# Side-chain swaps in a minibinder against a sugar phosphate nucleotidyl transferase

The starting design is a three-helix minibinder of 63 residues, set against a largely nonpolar surface of a sugar phosphate nucleotidyl transferase from Thermoproteaceae.

Target sequence: MKAFLLAAGLGTRLRPLTFFVPKPLVLVGEATIIDHAIRWLRAQGAEIYVVGFYLQELLREYLREHHPDVVFIPSRKLLGTAGQLYYAKEYLGDEPVLVAPSDVITNLNVGQVLEFHKSSSYKLTIVGQIVETTVRFGVLEVEDNKLKEWKEKPKLVNIVSTGIYVVEGAEVRRLEERYLDFNDFAVSLLPNVAVFLPNAVFYDVGTLDDLKVVSQSYLNKLGH

Starting binder sequence: SKREKIKETVKKLLLYLRGLDGAPLPDEEELKEFAESLNEEEKFEFVKEYIKALFEIIEEARQ

Computed backbone of the complex, before any changes:
């Protein structure tokens, strides 16, 4: 199966590191962010493509040296999380493809998502994750200035997008060279959009604090 | 020299990322100014030095 890693972002939350180094090349544990994603997909027999933009010649050179099996796709503009796949059109047939962020750290079984997607003729399958959030305050239900209910520090349970998708190649080939985020793309495909809830772990590397926590965990695992 | 400053900056960033000895994050304004002073070839040199230092860290961790 063809898998497209989205690596076009500016990584502004990781400044000052990303003044010099594209986010995919930032160290997490013993490997770069993108090494973790590539190793995850390679272990599953994927044909791996990387869509770049920010500092993309540096990223291309790294991939040529360290992952020569990976196809690099340069971009001319930032077109959002769906629109960026416009630059990948020459590699698309009609078969479903995986789309993932280049900064994903996961043990997701891609074959399970693909089997789910094929079982029901969906155009798009979103990999979801159940997340619980605690509200730090009392939440009041009010009607006509009267208190109806008080929920003290309630837990909100939501299904969130992991940024990982299985999508029909035909739908990706219809993308235009214009800005489009994946949320708007997904809504445009309703009702032919499914959500798959795997039993998998997902780590998000969004901030410098996140990097510090993950890096220490990897070092402890290796050293002692 | 710029080459020496590149090596020093890479070392500081990697010390921070490893989280060893409470290494501080380098000053953001200084790093921004330094990044803006580098041409494309010097940015390539920075990344090459960064990657070289990464592999040295990996080898040390395996011992």
């Amino acid at each position: 199966m063809k898998a497209f890693l989205l690596a076009a972002g500016l990584g502004t939350r990781l400044r000052p590191l990303t003044f010099f180094v594209p986010k995919p090349l930032v160290l997490v544990g013993e490997a770069t962010i993108i090494d973790h994603a590539i190793r995850w997909l390679r272990a599953q027999g994927a044909e791996i493509y990387v869509v770049g933009f920010y500092l993309q010649e540096l990223l291309r050179e790294y991939l040529r040296e360290h992952h020569p099996d990976v196809v690099f796709i340069p971009s001319r503009k930032l077109l959002g999380t769906a629109g960026q796949l416009y630059y990948a059109k020459e590699y698309l047939g009609d078969e479903p493809v995986l789309v993932a962020p280049s900064d994903v750290i996961t043990n997701l079984n891609v074959g399970q998502v693909l089997e789910f997607h094929k079982s029901s003729s969906y155009k798009l399958t979103i990999v979801g994750q159940i997340v619980e959030t605690t509200v730090r305050f009392g939440v009041l239900e009010v009607e006509d200035n009267k208190l109806k209910e008080w929920k003290e520090k309630p837990k909100l349970v939501n299904i969130v997008s992991t940024g990982i998708y299985v999508v029909e190649g035909a739908e990706v080939r219809r993308l235009e060279e214009r800005y489009l985020d994946f949320n708007d793309f997904a809504v445009s495909l309703l009702p032919n959009v499914a959500v798959f809830l795997p039993n998998a772990v997902f780590y998000d590397v969004g901030t410098l604090d996140d990097l510090k926590v993950v890096s220490q965990s990897y070092l402890n695992k290796l050293g002692h | 020299s710029k080459r020496e400053k590149i090596k020093e900056t890479v070392k500081k960033l990697l010390l921070y990322l490893r989280g060893l000895d409470g290494a501080p994050l380098p000053d953001e304004e200084e790093l921004k100014e330094f990044a803006e002073s580098l041409n494309e070839e010097e940015k390539f040199e920075f990344v090459k030095e960064y990657i070289k230092a990464l592999f040295e860290i990996i080898e040390e961790a395996r011992q």

The binder's first helix lies against target Leu17, Phe20, Val26 and Leu27, its second covers target Pro16, Phe19 and Phe20, and its third runs past target Val21, Leu27, Leu58 and Tyr62. Every structure and binding outcome described here comes from prediction rather than measurement.

## Glu40 to Asp

Predicted binding to the target, given the swap of binder Glu40 to Asp, stays about level. Neither acidic side chain makes a lasting target contact from this position in the third helix, so shortening it probably changes little. The starting design is retained.

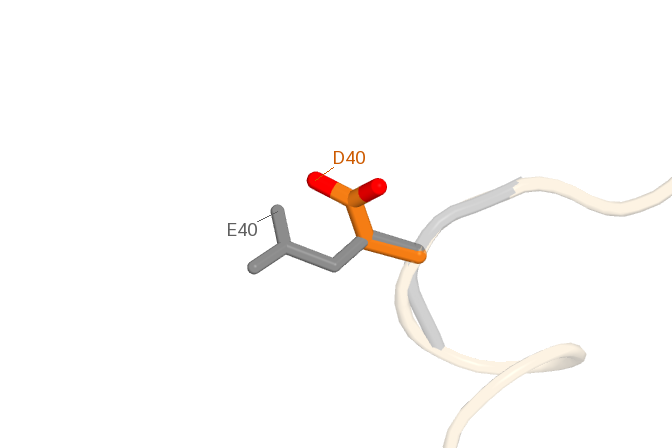
Glu40 to Asp, with the old binder laid onto the new pose, the old side chain gray and the new orange; target residues, blue in other close-ups, are too distant to draw. In every panel, a dashed line is a polar contact in that particular model; a bond that most other predictions lack is treated as absent in the text.

## Leu17 to Ile and Glu40 to Leu

What binder Leu17 to Ile and Glu40 to Leu produce together is much tighter predicted binding. In the first helix, residue 17 keeps target Leu17 but exchanges target Val26 and Leu27 for Leu208 and Leu211, losing a backbone hydrogen bond to target Ser215. Binder Leu40 now rests against target Glu57, which a glutamate might repel. The step cannot separate these effects, and both swaps are carried forward.

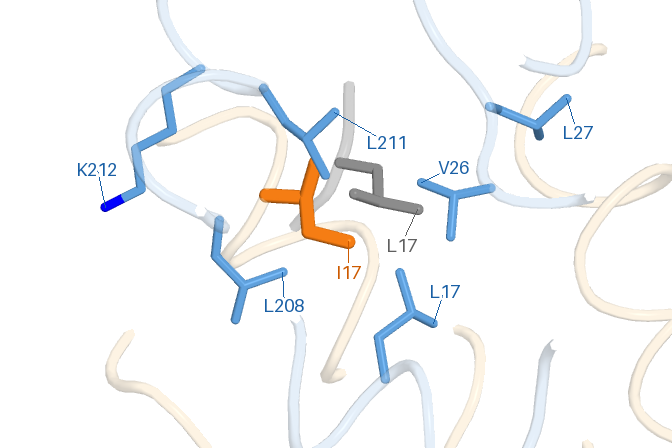
Leu17 to Ile among target Leu17, Val26, Leu27, Leu208, Leu211 and Lys212.

## Gly19 to Ser

For the binder in complex with the target, Gly19 to Ser is predicted to be roughly affinity-neutral. The loop glycine only grazes target Lys212, and serine finds no steady partner, so little appears to be at stake. Glycine stays.

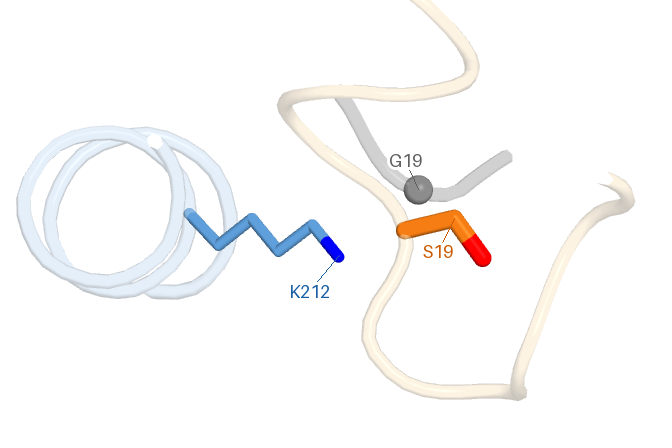
Gly19 to Ser near target Lys212.

## Leu54 to Tyr

If binder Leu54 to Tyr goes ahead, the best design so far is predicted to be outperformed by a wide margin. From the third helix, leucine touches target Leu27. Tyrosine keeps that contact, extends to target Gly29 and hydrogen-bonds to its backbone. Glycine leaves the main chain exposed, which plausibly suits a flat ring lying over this loop. Tyr54 is kept.

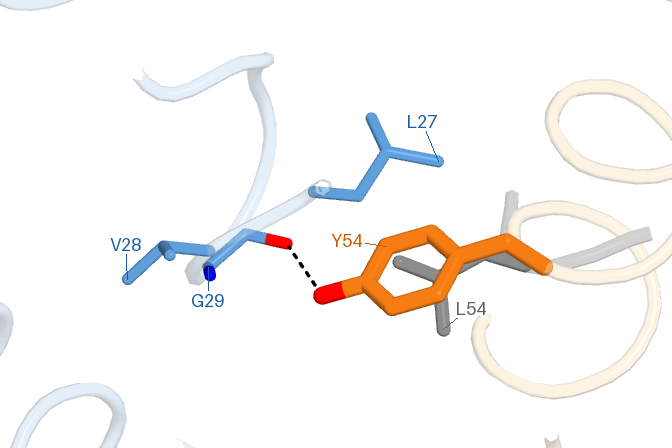
Leu54 to Tyr beside target Leu27, Val28 and Gly29.

## Arg18 to Phe

Consider binder Arg18 to Phe, which improves predicted binding. Arginine has no steady target contact from the first helix, whereas phenylalanine settles against Ser215 and Leu219 on a target helix. Nearby, binder Tyr16 gains a hydrogen bond to target Lys212, and binder Ile17 a backbone hydrogen bond to target Gln216. Covering nonpolar surface probably helps seat this whole segment. Phe18 is carried forward.

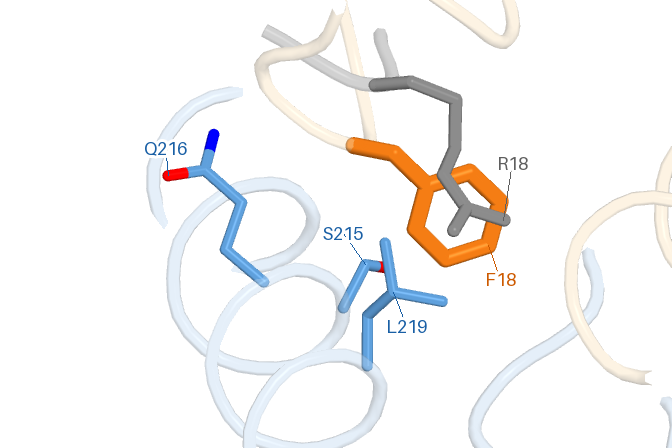
Arg18 to Phe with target Ser215, Gln216 and Leu219.

## Phe46 to Tyr

With Phe46 to Tyr, the binder is expected to hold the target much as before. Either ring, projecting from the third helix, lies against target Phe20 and Val21, and the added hydroxyl finds no hydrogen-bond partner on the target. Phe46 remains.

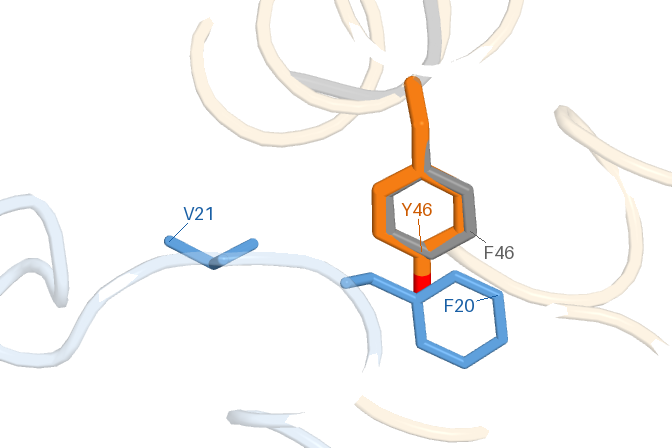
Phe46 to Tyr against target Phe20 and Val21.

## Ile17 to Asp and Phe18 to Trp

Computed binding, given binder Ile17 to Asp and Phe18 to Trp, drops sharply. Residue 17 loses target Leu211 and Gln216, residue 18 loses target Ser215 and Leu219, and the binder adopts a different pose. Burying a carboxylate among leucines is probably costly, and tryptophan may be too bulky, but neither swap is tested alone. Both are discarded.

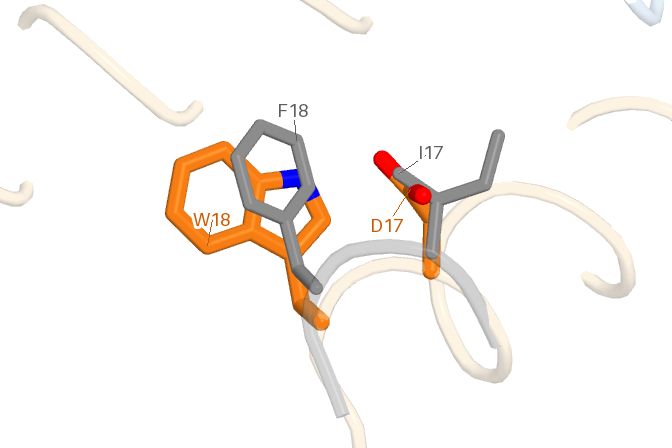
Ile17 to Asp and Phe18 to Trp, with the old binder laid onto the new pose and no target residue near enough to draw.

## Phe18 to Tyr

What binder Phe18 to Tyr produces is weaker modelled binding. The ring keeps target Ser215 but leaves Leu219 for Leu211, and forms a hydrogen bond to the backbone of target Leu27. Binder Ile17 meanwhile loses its bond to target Gln216. Satisfying the hydroxyl may draw the ring out of a better position, so a new hydrogen bond need not be a net gain. Phe18 stays.

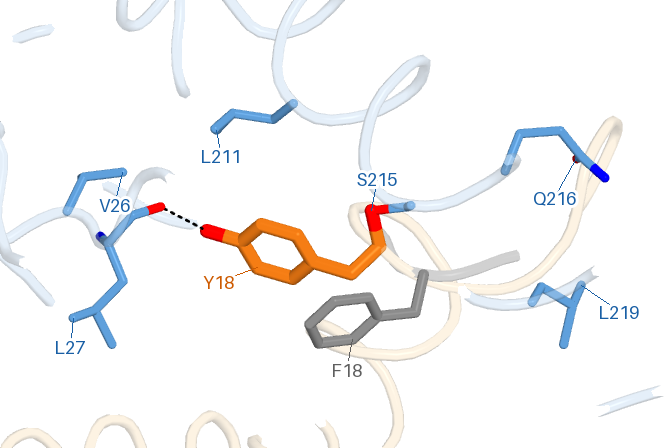
Phe18 to Tyr among target Val26, Leu27, Leu211, Ser215, Gln216 and Leu219.

## Phe34 to Trp

In the modelled complex, binder Phe34 to Trp is an essentially affinity-neutral change. Both side chains reach from the second helix to target Phe20, and the larger ring picks up no further partner. The swap is not kept.

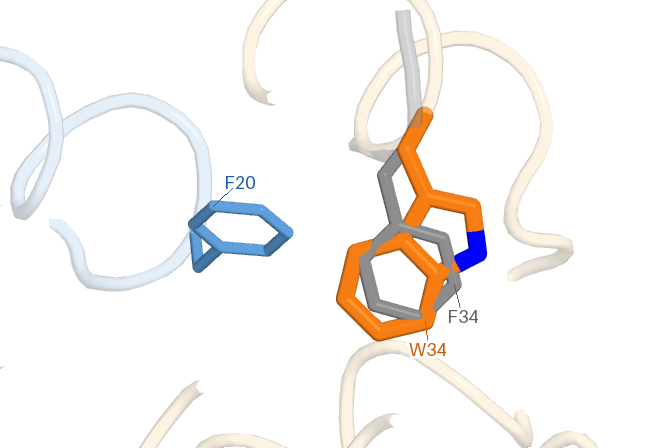
Phe34 to Trp beside target Phe20.

## Phe46 to Trp and Ile51 to Met

If binder Phe46 to Trp and Ile51 to Met go ahead, the best design so far is roughly matched in predicted binding. Tryptophan adds target Leu17 to the existing Phe20 and Val21 contacts, while methionine, further along the third helix, meets target Leu27 and Tyr62 just as isoleucine does. Both swaps preserve nonpolar packing, which may explain the tolerance. Neither is adopted.

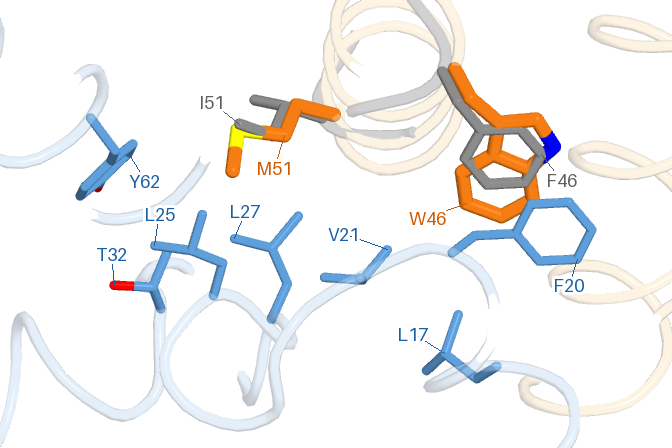
Phe46 to Trp and Ile51 to Met, with target residues including Leu17, Phe20, Val21, Leu27 and Tyr62.

## Phe46 to Trp

Consider binder Phe46 to Trp alone, which leaves computed binding about where it is. The larger ring again adds target Leu17, but binder Thr9 loses target Phe20 and binder Val47 loses target Leu58, so gains and losses may cancel. Comparison with the previous step suggests that Met51 makes little difference. Phe46 is retained.

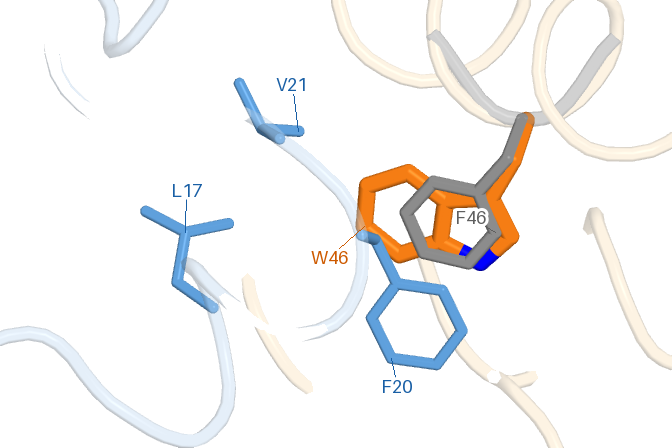
Phe46 to Trp with target Leu17, Phe20 and Val21.

## Tyr16 to Phe and Phe18 to Arg

With Tyr16 to Phe and Phe18 to Arg, the binder is predicted to bind less avidly. In the first helix, residue 16 keeps target Leu208 but loses both its packing and its hydrogen bond with target Lys212. Arginine gives up target Ser215 and Leu219. The earlier step at position 18 suggests that arginine accounts for at least part of the decline, leaving the hydroxyl's value uncertain. Neither swap is kept.

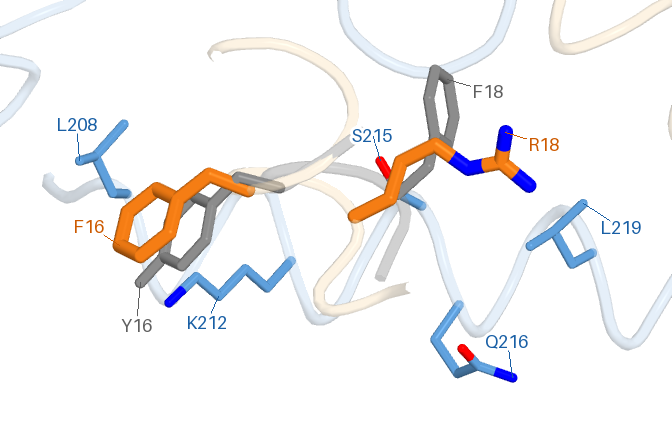
Tyr16 to Phe and Phe18 to Arg near target Leu208, Lys212, Ser215, Gln216 and Leu219.

## Tyr54 to Leu

Modelled binding, given binder Tyr54 to Leu, falls steeply. Leucine still touches target Leu27 but neither covers target Gly29 nor bonds to its backbone. This mirrors the opposite swap and indicates that the position still matters with binder Phe18 present. Tyr54 stays.

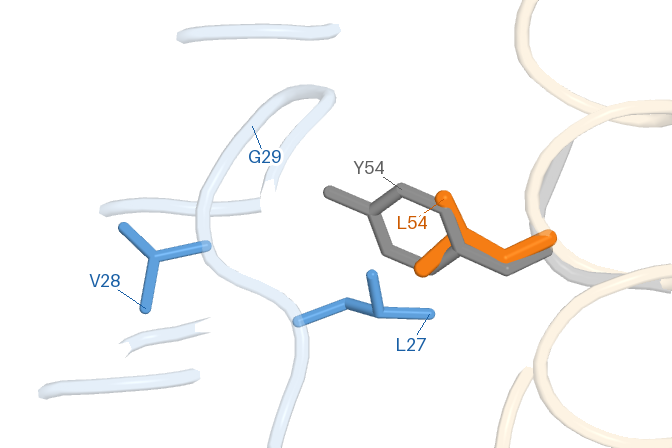
Tyr54 to Leu beside target Leu27, Val28 and Gly29.

## Phe46 to Asp and Ile51 to Met

What binder Phe46 to Asp and Ile51 to Met produce is far weaker predicted binding. Aspartate loses the ring's hold on target Phe20 and Val21, the pose shifts, and residue 51 moves from target Leu27 and Tyr62 to Val21, Leu25 and Leu58. Because methionine is tolerated alongside binder Trp46, the likelier cause is a short, charged side chain facing a nonpolar patch. Both swaps are dropped.

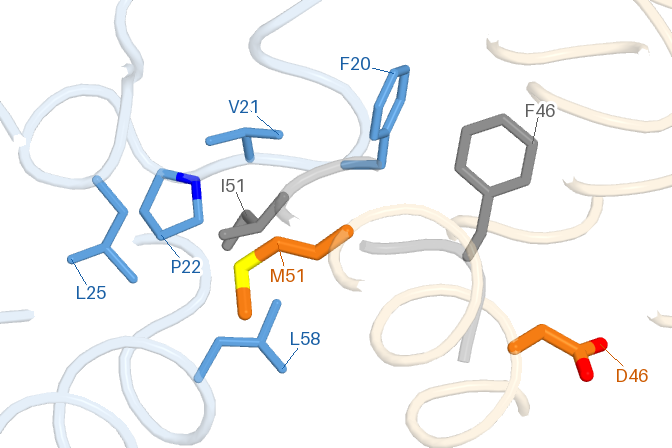
Phe46 to Asp and Ile51 to Met, with the old binder laid onto the new pose, near target Phe20, Val21, Pro22, Leu25 and Leu58.

## Leu31 to Thr and Tyr54 to Phe

For the binder, Leu31 to Thr with Tyr54 to Phe is computed to be about affinity-neutral. Threonine, in the second helix, preserves the contacts with target Pro16 and Phe20. Phenylalanine still covers target Leu27 and Gly29, without the hydrogen bond. Unless the swaps offset each other, the ring at position 54 seems to matter more than its hydroxyl. The best design so far is unchanged.

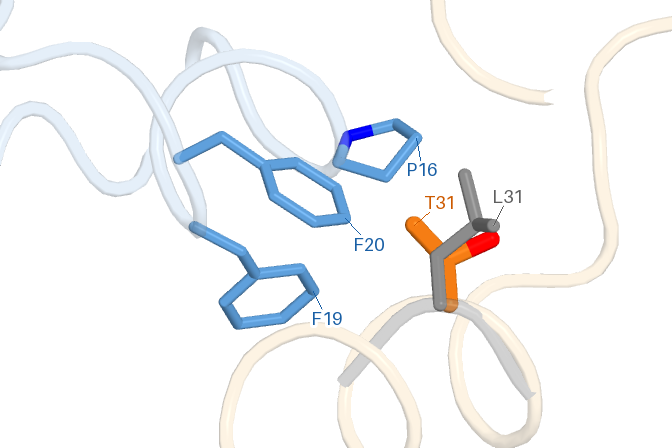
Leu31 to Thr with target Pro16, Phe19 and Phe20.

## Tyr16 to Trp

If binder Tyr16 to Trp goes ahead, predicted binding about equals that of the best design so far. Tryptophan lies against the same target Leu208 and Lys212, with a backbone hydrogen bond to the lysine replacing tyrosine's bond. Either ring appears adequate, and Tyr16 remains.

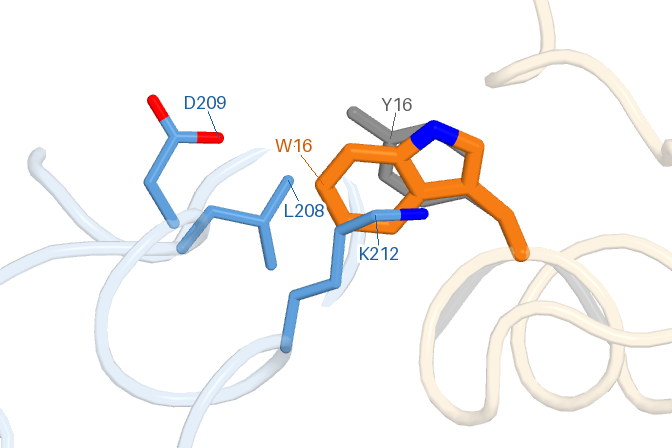
Tyr16 to Trp near target Leu208, Asp209 and Lys212.

## Leu17 to Ile, Arg18 to Phe, Glu40 to Leu and Leu54 to Tyr combined

The best design overall carries these four swaps. Its predicted binding is far better than that of the start, and its interface is modelled with confidence.

Final binder sequence: SKREKIKETVKKLLLYIFGLDGAPLPDEEELKEFAESLNLEEKFEFVKEYIKAYFEIIEEARQ

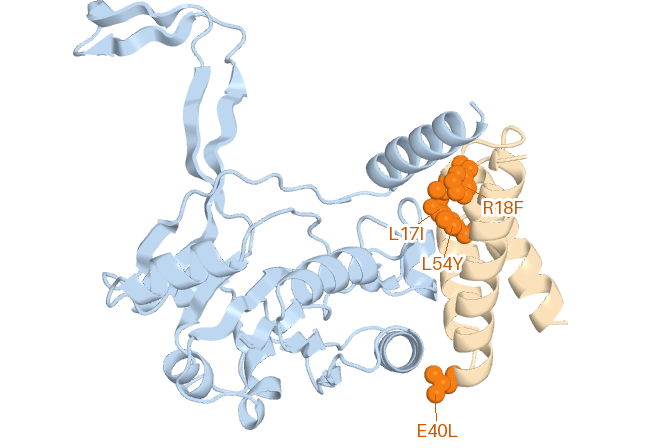
The whole final complex, with the target pale blue, the binder pale orange and the side chains that differ from the start as orange spheres.

The predictions favor aromatic side chains at three binder positions: phenylalanine at 18 against target Ser215 and Leu219; phenylalanine, tyrosine or tryptophan at 46 against target Phe20 and Val21; and tyrosine, or probably phenylalanine, at 54 over target Leu27 and Gly29. Binder Ile17 and Leu40 are favored as a pair, while positions 16 and 34 accept a larger ring without clear benefit. Binder Tyr50 packs broadly and bonds to the backbone of target Leu27, though no step tests it.

The choices to avoid in the binder are leucine at 54, arginine or tyrosine at 18 and, judging from paired swaps, aspartate at 46 or Asp17 together with Trp18. Overall, the predictions favor uncharged side chains that cover the target's nonpolar patches and exposed loop backbone, with little reward for extra bulk or hydroxyl groups once those surfaces are covered.